The starting design is an antibody Fv modelled against a nonstructural protein from Microviridae sp., with both its heavy and light chains resting on a surface made largely of strands and loops. Every structure and effect described here comes from computation, not measurement.

Target sequence: MLMQVFSILDVKTGAFGSPFFAFNVSVAQRNVAAAVRDGESMLSKFPGDFQLFQIGSFDDGSGLLEPMVPPLAVCNVASLREVVHAS

Starting design: VH: QVQLVQSGSELKKPGASVRISCKASGYTFKNTTMNWVRQAPGQGLEWMGWIQGAIDKPTYAQAFTGRFVFSLDTSVNTAYLQINSLEAGDTAVYYCARRTVENDKRRVYWGQGTLVTVSS VL: QSALTQPPSASGSPGQSVTISCTGTSSDVGRRNYVSWYQQHPGSAPKLIIYEVSKRASGVPDRFSGSKSGNTASLTVSGLQAEDEADYYCSSYTLKTGLVFGGGTKLTVL

The two are predicted to dock like this:
């Protein structure tokens, strides 16, 4: 199965964080939104400093990684903090 | 709605410089990557490189290191391509392009292109 | 020379199917999932048609399809229409050459 690979760019350090997997972009966004709502992380405290990118894929049948070049900008993490009750 | 509007065509002599602008609306460059693509008259597409908007960090294809400079000004939401020491071979249409994902589908927004003509 | 080889031209009649090839090596096509196709009408910017070998971009009709076999990616345009007359470029990434476009194929609808 082909898993998508994501990372969060910290704009203050200029560095991409540890990669993580999700089935697609929507699932990655949902997982990051949950982390933002956790309230204990730097993502929760300063979400505007973080940018979600899709950086490649991983095939669990072959064990091979493929980079996506350039990395695909998905969203600013602050956009995932939205007040869902207002919708 | 996302739009990329580029500056108008330029006629230059060899040795001069040119700066092409690419103004975005409907998103901010801090959240994306801007690609630059060249197309000489009657020729195919050449990928020139990209700039990471969030950290203002350019990456150039090998053929475009040196005379080509990518930059951005987030206060006016505009990306720039500067070409220094213009040569006749720089005559081309230059495009800016933004790659994104919407509803789990890939989308690419393109500027309309800027023709740069270099002649003596 | 481009690392990705396309035929310079292709043609078909309205309603027919046409396939455009993009041949590289195992390192730029065979093992790559990030192969894309772009359509460009005269005087216009390119438009993404296919990404990740076979996925259609937003707004692209299902008569456009992509595939890959060995070191060759293919774009198939079925139910050919006059508006499909355009230049078509494949693209990929390699560690040796970076991002590249194929040389382009001019599709004529006869």
């Amino acid at each position: 199965m082909l898993m998508q690979v994501f990372s969060i760019l910290d704009v203050k350090t200029g560095a991409f964080g540890s990669p993580f997997f999700a089935f697609n972009v929507s699932v990655a966004q949902r997982n990051v939104a949950a982390a933002v709502r956790d309230g204990e992380s730097m993502l929760s405290k300063f979400p505007g400093d973080f940018q979600l990118f899709q950086i490649g894929s991983f095939d669990d049948g072959s064990g091979l990684l493929e980079p996506m070049v350039p990395p695909l900008a998905v969203c600013n993490v602050a956009s995932l903090r939205e007040v869902v009750h207002a919708s | 709605q996302v739009q990329l509007v580029q500056s108008g065509s330029e006629l230059k002599k060899p040795g001069a410089s040119v700066r092409i602008s690419c103004k975005a609306s409907g998103y901010t460059f801090k959240n994306t990557t801007m690609n630059w693509v060249r197309q000489a008259p009657g020729q195919g597409l050449e990928w020139m490189g990209w700039i990471q908007g969030a950290i203002d960090k350019p990456t150039y294809a090998q053929a475009f290191t040196g005379r080509f400079v990518f930059s951005l000004d987030t206060s006016v939401n505009t990306a720039y391509l500067q070409i220094n020491s213009l040569e006749a071979g720089d005559t081309a249409v230059y495009y800016c392009a933004r790659r994104t994902v919407e509803n789990d589908k890939r989308r690419v927004y393109w500027g309309q292109g800027t023709l740069v003509t270099v002649s003596s | 020379q481009s690392a990705l080889t396309q035929p310079p031209s292709a043609s078909g009649s309205p309603g027919q199917s046409v396939t455009i090839s993009c041949t590289g090596t195992s390192s730029d096509v065979g093992r790559r999932n990030y192969v894309s196709w772009y359509q460009q009408h005269p005087g216009s910017a390119p438009k993404l048609i296919i990404y990740e070998v076979s996925k259609r971009a937003s707004g692209v009709p299902d008569r456009f399809s992509g595939s890959k076999s060995g070191n060759t990616a293919s774009l198939t345009v079925s139910g050919l229409q006059a508006e499909d007359e355009a230049d078509y470029y494949c693209s990929s990434y390699t560690l040796k050459t970076g991002l590249v476009f194929g040389g382009g194929t001019k599709l004529t609808v006869l």

Numbering is sequential along each chain, and residues not marked heavy or light belong to the target. Heavy Lys30 and Asn31 hydrogen-bond to Gln51 and Asn76, respectively. Heavy Trp50 and Arg99 lie against Pro70, heavy Gln52 meets Phe53, and heavy Asp104 hydrogen-bonds to Val25 and Ser26. Light Tyr34 spans Gly56, Ser57 and the stretch from Glu66 to Met68. Each candidate is compared with its parent, the best design so far, which is initially the starting design.

The first candidate changes light Arg31 to Lys and light Leu99 to Ile, and predicted binding is much weaker. The original residues only graze the target, light Arg31 at Leu64 and Glu66, and light Leu99 at Val69 and Pro70. The candidate has no reliable placement, and these marginal contacts do not explain why.

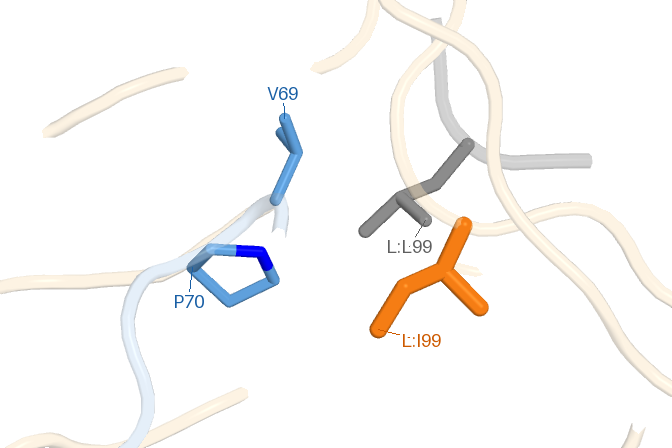
Light Leu99 to Ile near target Val69 and Pro70, with the old side chain gray, the new one orange and target residues blue. The close-ups each come from a single predicted structure, whose polar contacts are dashed; some don't hold up in repeat predictions, and the text doesn't count them.

Changing heavy Phe29 to Ile and heavy Asn31 to Asp is predicted to stabilize the complex. Heavy position 29, in CDR-H1, has no steady contact either way. Heavy Asn31 bonded to Asn76, whereas the aspartate packs there and hydrogen-bonds to Gln51, an amide suited to a carboxylate partner. Light Arg32 also gains a salt bridge to Glu66. The contributions cannot be separated, and both substitutions enter the parent.

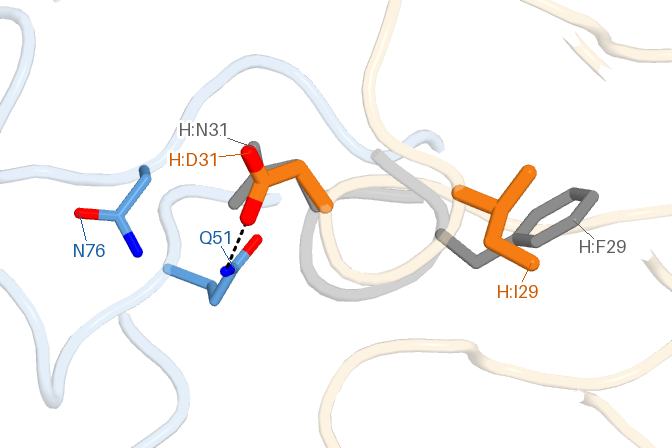
Heavy Asn31 to Asp and heavy Phe29 to Ile, with target Gln51 and Asn76.

Heavy Asp31 to Leu, together with heavy Asp104 to Gln, brings a large predicted loss. The leucine bonds to Gln51 only through its backbone and leaves Asn76. In CDR-H3, the glutamine gives up the bonds to Val25 and Ser26, where a short carboxylate probably suits the backbone amides of a helix's first turn. Either substitution could be responsible.

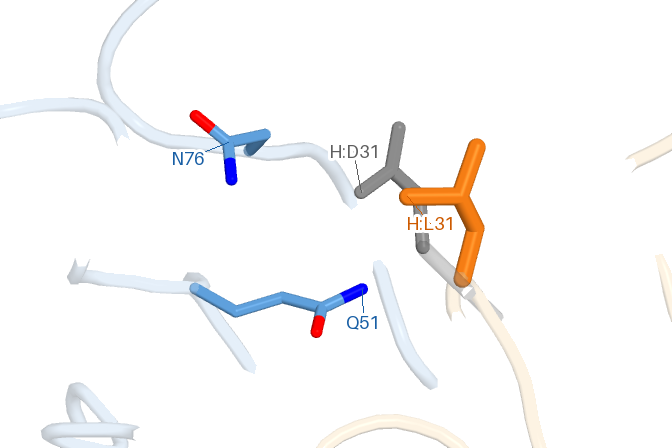
Heavy Asp31 to Leu, with target Gln51 and Asn76.

A candidate combining heavy Lys30 to Asn, heavy Asp31 to Met, heavy Arg99 to Trp and light Tyr34 to Met has far lower predicted affinity. The most visible change is in CDR-L1, where light Met34 touches only Met68, lacking the ring and hydroxyl with which tyrosine engaged Gly56 and Ser57. Heavy Trp99 also abandons Val69 and Pro70, so the cause may be shared.

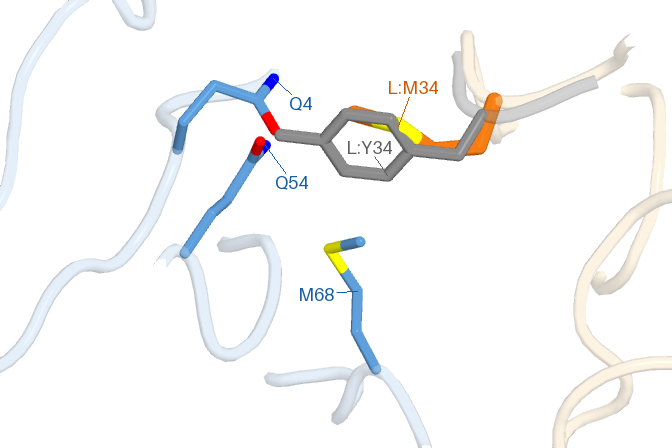
Light Tyr34 to Met near target Gln4, Gln54 and Met68, with the old binder laid onto the new pose.

Heavy Thr33 to Ile is predicted to be advantageous. The threonine in CDR-H1 only brushed Phe53 and Ala73, while isoleucine packs against Phe53, Pro70 and Pro71. A larger, wholly nonpolar side chain apparently fills the space among these rings, outweighing a few contacts lost elsewhere. This candidate becomes the parent.

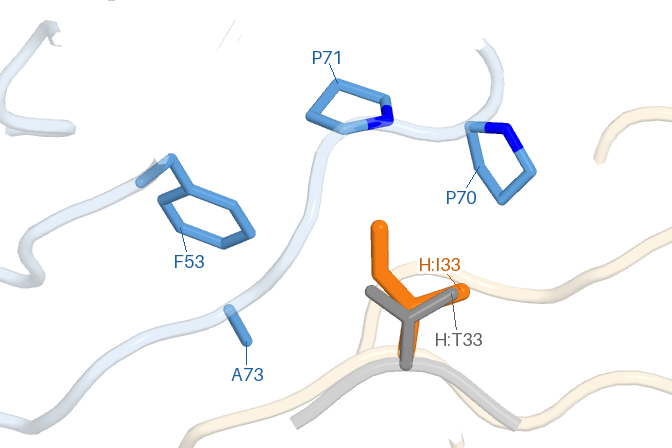
Heavy Thr33 to Ile, with target Phe53, Pro70, Pro71 and Ala73.

With heavy Trp50 to Ile, heavy Ala54 to Leu, heavy Asp104 to Val and light Tyr34 to Leu, the complex is predicted to be greatly destabilized. No dependable pose emerges. The substitutions remove the tryptophan ring from Val69 and Pro70 and the polar groups that bonded to Ser26 and Ser57, roles that aliphatic side chains probably cannot fill.

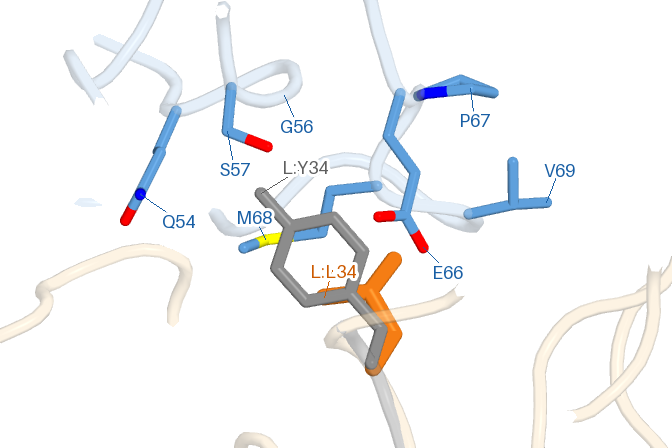
Light Tyr34 to Leu near target Gly56, Ser57, Glu66 and Met68, with the candidate laid onto the parent's pose.

Heavy Arg106 to Leu is predicted to be tolerated. This CDR-H3 arginine hydrogen-bonds to Gln54 and packs against Met68 and Leu72, while leucine keeps only Leu72. The bond to Gln54 thus seems to add little. The parent is unchanged.

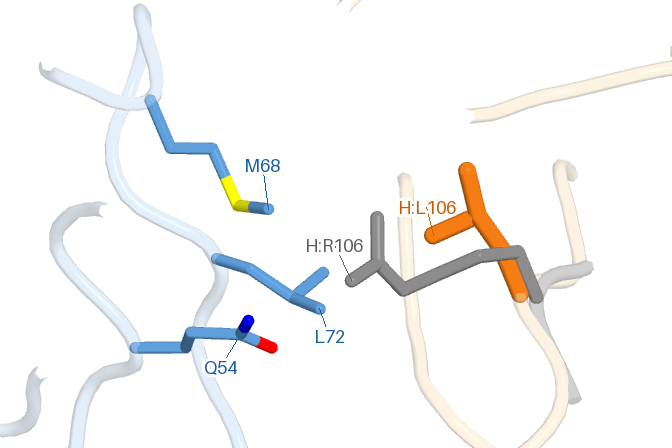
Heavy Arg106 to Leu, with target Gln54, Met68 and Leu72.

Pairing heavy Thr32 to Asp with heavy Arg106 to Leu leaves predicted affinity about the same. The aspartate sits closer against Ala73 than threonine did, but a methyl group offers a carboxylate little. The leucine again retains Leu72, and neither substitution is carried forward here.

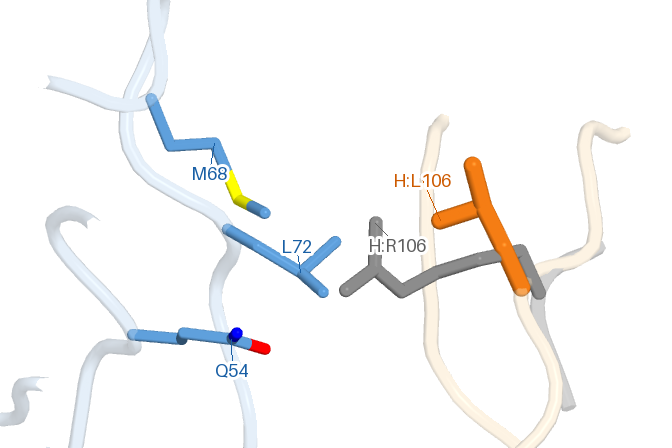
Heavy Arg106 to Leu in the paired candidate, with target Gln54, Met68 and Leu72.

Heavy Gln52 to Ile, heavy Ala54 to Ser, heavy Thr100 to Lys and light Tyr93 to Gly together make no appreciable difference to predicted binding. In CDR-H2, heavy Ile52 touches Phe16 as glutamine did, and heavy Ser54 adds a hydrogen bond to Gln51. Heavy Lys100 makes no steady contact, and light Gly93 loses most of the packing on Val69. Gains and losses may cancel, and the parent stands.

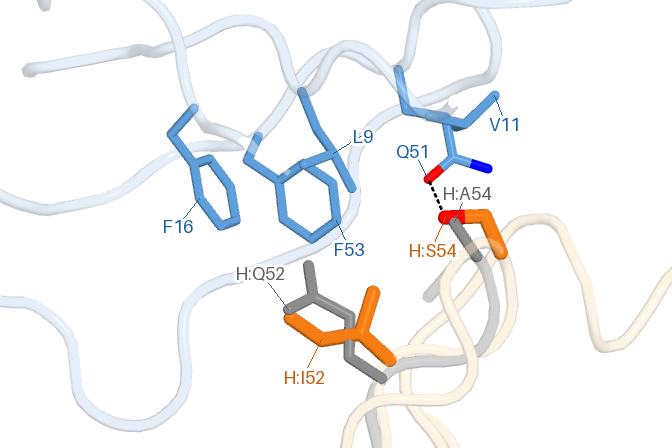
Heavy Ala54 to Ser and heavy Gln52 to Ile, with target Leu9, Val11, Phe16, Gln51 and Phe53.

For heavy Ile33 to Gly, predicted affinity is much lower. Packing against Phe53, Pro70 and Pro71 disappears with the side chain. Glycine may also loosen the loop, but the order of isoleucine, threonine and glycine suggests that filling this nonpolar site matters.

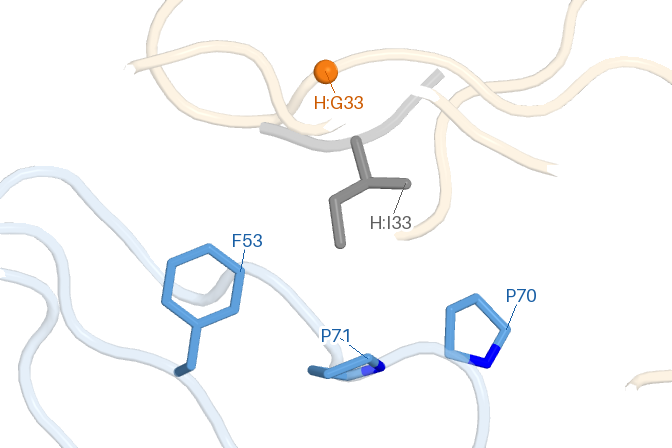
Heavy Ile33 to Gly, with target Phe53, Pro70 and Pro71.

Changing heavy Arg99 to Gly and light Arg31 to Ile is predicted to be roughly neutral. The glycine gives up Pro70 and only skims Leu72, while light position 31 remains at the fringe of Glu66. Neither arginine appears essential, though the parent keeps both.

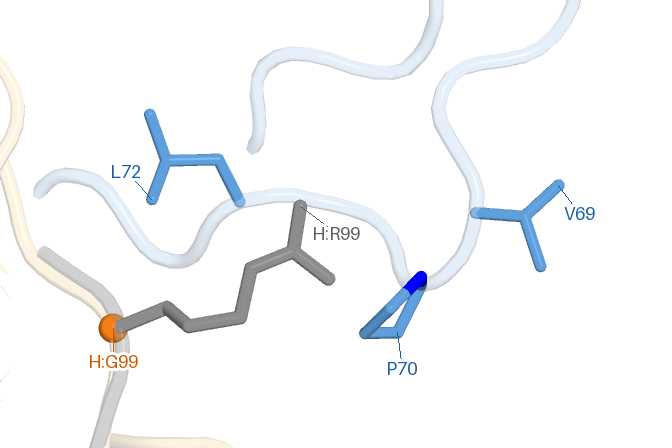
Heavy Arg99 to Gly, with target Val69, Pro70 and Leu72.

The combination of heavy Thr32 to Met, heavy Trp50 to Met, heavy Asp104 to Leu and heavy Arg106 to Leu is predicted to be highly damaging. Heavy Leu104 touches Ser26 but loses the hydrogen bonds there, and heavy Met50 exchanges Val69 for Pro71. The pose shifts, breaking the CDR-H1 bonds to Gln51 and Asn76. Since heavy Leu106 was tolerated alone, the other substitutions are likelier causes.

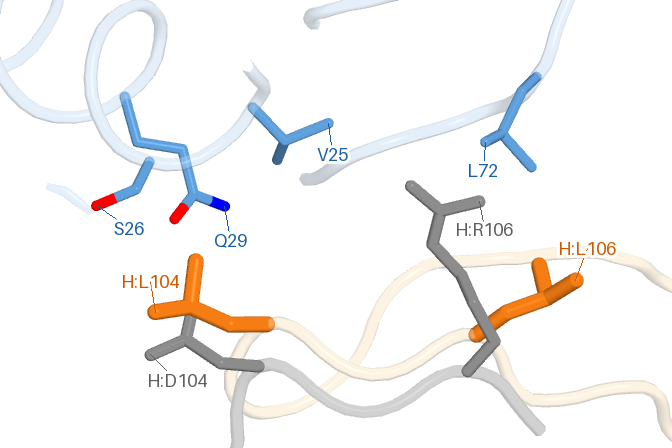
Heavy Asp104 to Leu and heavy Arg106 to Leu near target Val25, Ser26, Gln29 and Leu72, with the old binder laid onto the new pose.

Heavy Asp31 to Arg is predicted to destabilize the complex severely. In the parent, the aspartate hydrogen-bonds to both Gln51 and Asn76, but with arginine no credible pose is found. A long, positive side chain probably fits poorly between these amides.

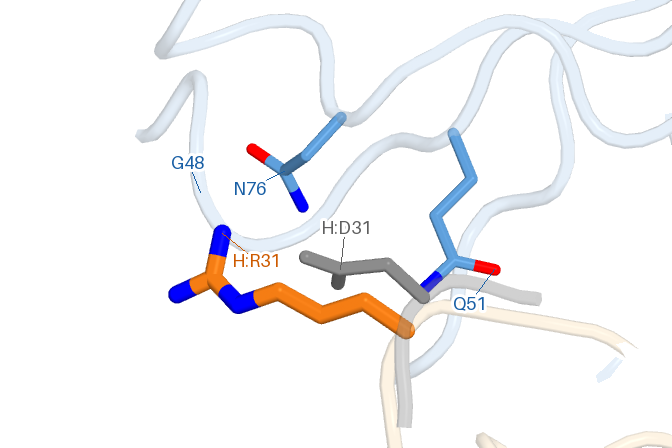
Heavy Asp31 to Arg, with target Gly48, Gln51 and Asn76.

Heavy Thr32 to Asp, heavy Gln52 to Leu, heavy Arg106 to Leu and light Thr97 to Lys together yield a predicted gain. Heavy Leu52 extends the contact with Phe16 to Leu9 and Phe53, a hydrophobic cluster that the earlier isoleucine did not fully reach. Heavy Asp32 and Leu106 were neutral as a pair, and light Lys97 has no steady contact, so heavy Leu52 is the likeliest source, although it is not isolated. All four join the parent.

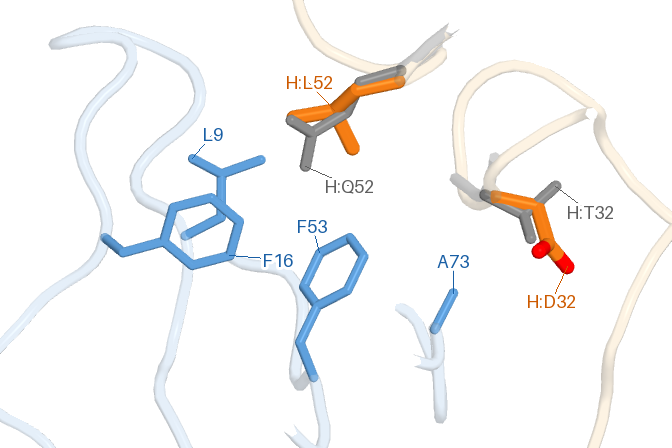
Heavy Gln52 to Leu and heavy Thr32 to Asp, with target Leu9, Phe16, Phe53 and Ala73.

Heavy Asp31 to Asn with heavy Asp32 to Asn leaves predicted binding essentially unchanged. The bonds to Gln51 and Asn76 persist, as does the packing on Ala73. Size and hydrogen bonding therefore seem more important here than negative charge. The parent is retained.

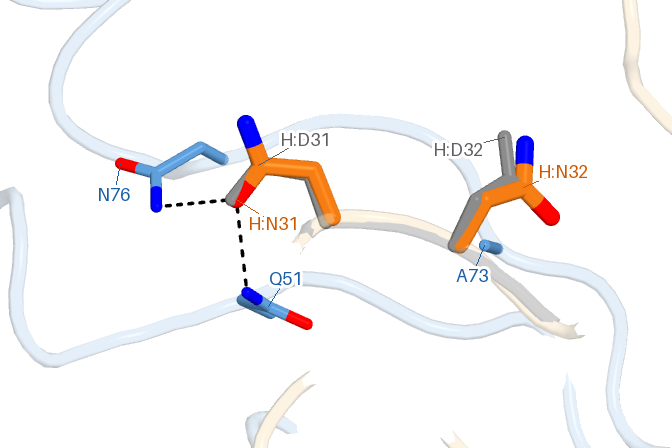
Heavy Asp31 to Asn and heavy Asp32 to Asn, with target Gln51, Ala73 and Asn76.

When heavy Asp31 to Asn is joined by heavy Ala54 to Asn, light Arg32 to Tyr and light Asn33 to Met, predicted binding is far weaker. Glu66 loses its salt bridge to light Arg32 and its side-chain bond from light Asn33. Heavy Asn54 slips from Val11, and heavy Asn31 now only grazes its partners. That asparagine was tolerated in the previous candidate, which points to the other substitutions.

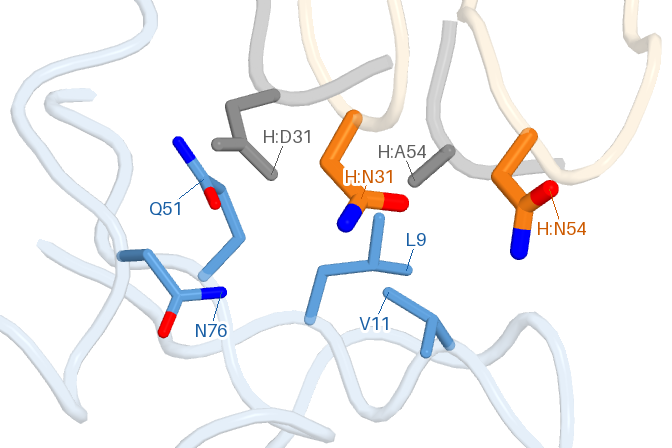
Heavy Asp31 to Asn and heavy Ala54 to Asn, with target Leu9, Val11, Gln51 and Asn76.

Heavy Asp32 to His, heavy Ala54 to Phe, heavy Asp104 to Leu and light Leu99 to Phe produce a large predicted loss. The new phenylalanines find contacts, heavy Phe54 with Val11 and Gln51 and light Phe99 with Leu72, but the pose moves. Hydrogen bonds to Ser26, Gln51 and Asn76 are lost. Added bulk and the missing heavy Asp104 carboxylate may both contribute.

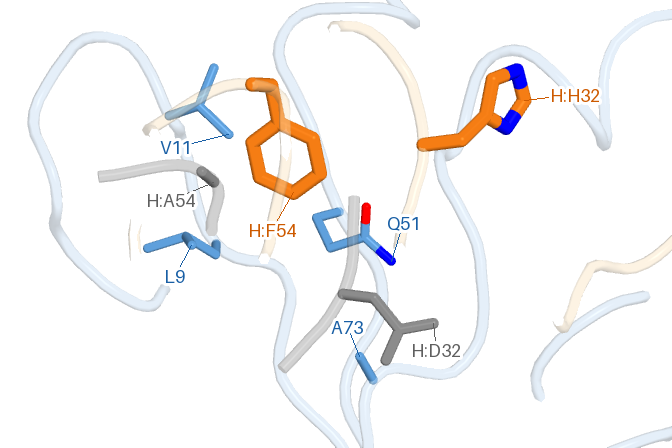
Heavy Ala54 to Phe and heavy Asp32 to His, with target Leu9, Val11, Gln51 and Ala73.

Heavy Leu52 to Arg lowers predicted affinity. Arginine keeps Phe16 but loses Leu9 and Phe53, consistent with a hydrophobic site that suits leucine better than a charged group.

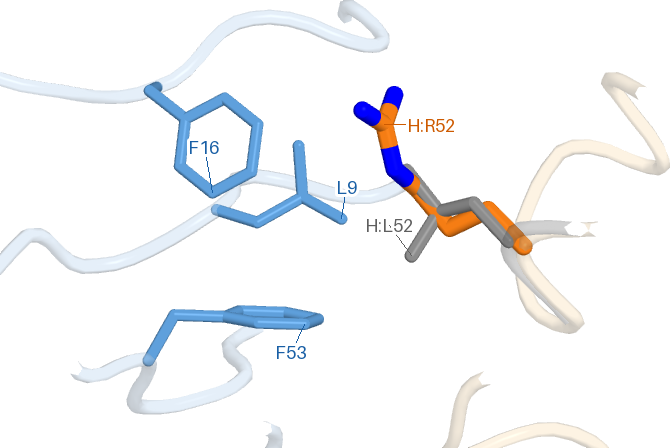
Heavy Leu52 to Arg, with target Leu9, Phe16 and Phe53.

The best design overall carries heavy Ile29, Asp31, Asp32, Ile33, Leu52 and Leu106, along with light Lys97. Its interface is confidently modelled, and its predicted binding is far stronger than that of the starting design.

Final design: VH: QVQLVQSGSELKKPGASVRISCKASGYTIKDDIMNWVRQAPGQGLEWMGWILGAIDKPTYAQAFTGRFVFSLDTSVNTAYLQINSLEAGDTAVYYCARRTVENDKLRVYWGQGTLVTVSS VL: QSALTQPPSASGSPGQSVTISCTGTSSDVGRRNYVSWYQQHPGSAPKLIIYEVSKRASGVPDRFSGSKSGNTASLTVSGLQAEDEADYYCSSYTLKKGLVFGGGTKLTVL

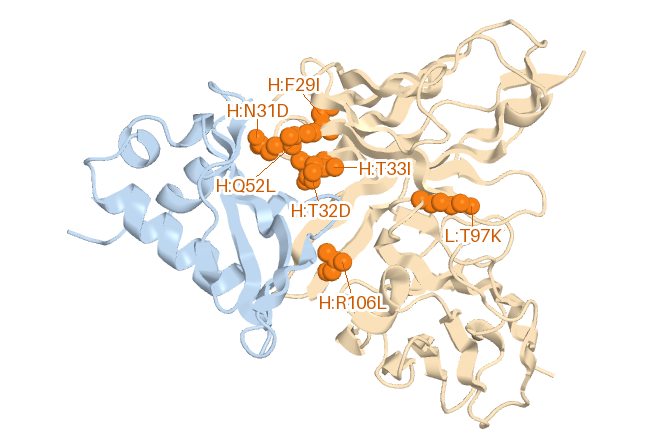
The final complex, with the target pale blue, the binder pale orange and side chains that differ from the start as orange spheres.

Against this target, the predictions favor aliphatic packing on both sides of Phe53: isoleucine at heavy 33, reaching Pro70 and Pro71, and leucine at heavy 52, reaching Leu9 and Phe16. Heavy 31 suits a short polar residue, Asp or Asn, between Gln51 and Asn76. Evidence from combined substitutions also favors keeping heavy Asp104 at Ser26, heavy Trp50 over Val69 and Pro70, a small residue at heavy 54, light Tyr34 at Gly56 and Ser57, and light Arg32 and Asn33 at Glu66. Heavy 32, 99 and 106 allow some latitude. The predictions disfavor glycine at heavy 33, arginine at heavy 31 or 52, and trading these hydrogen-bonding side chains for hydrophobic bulk.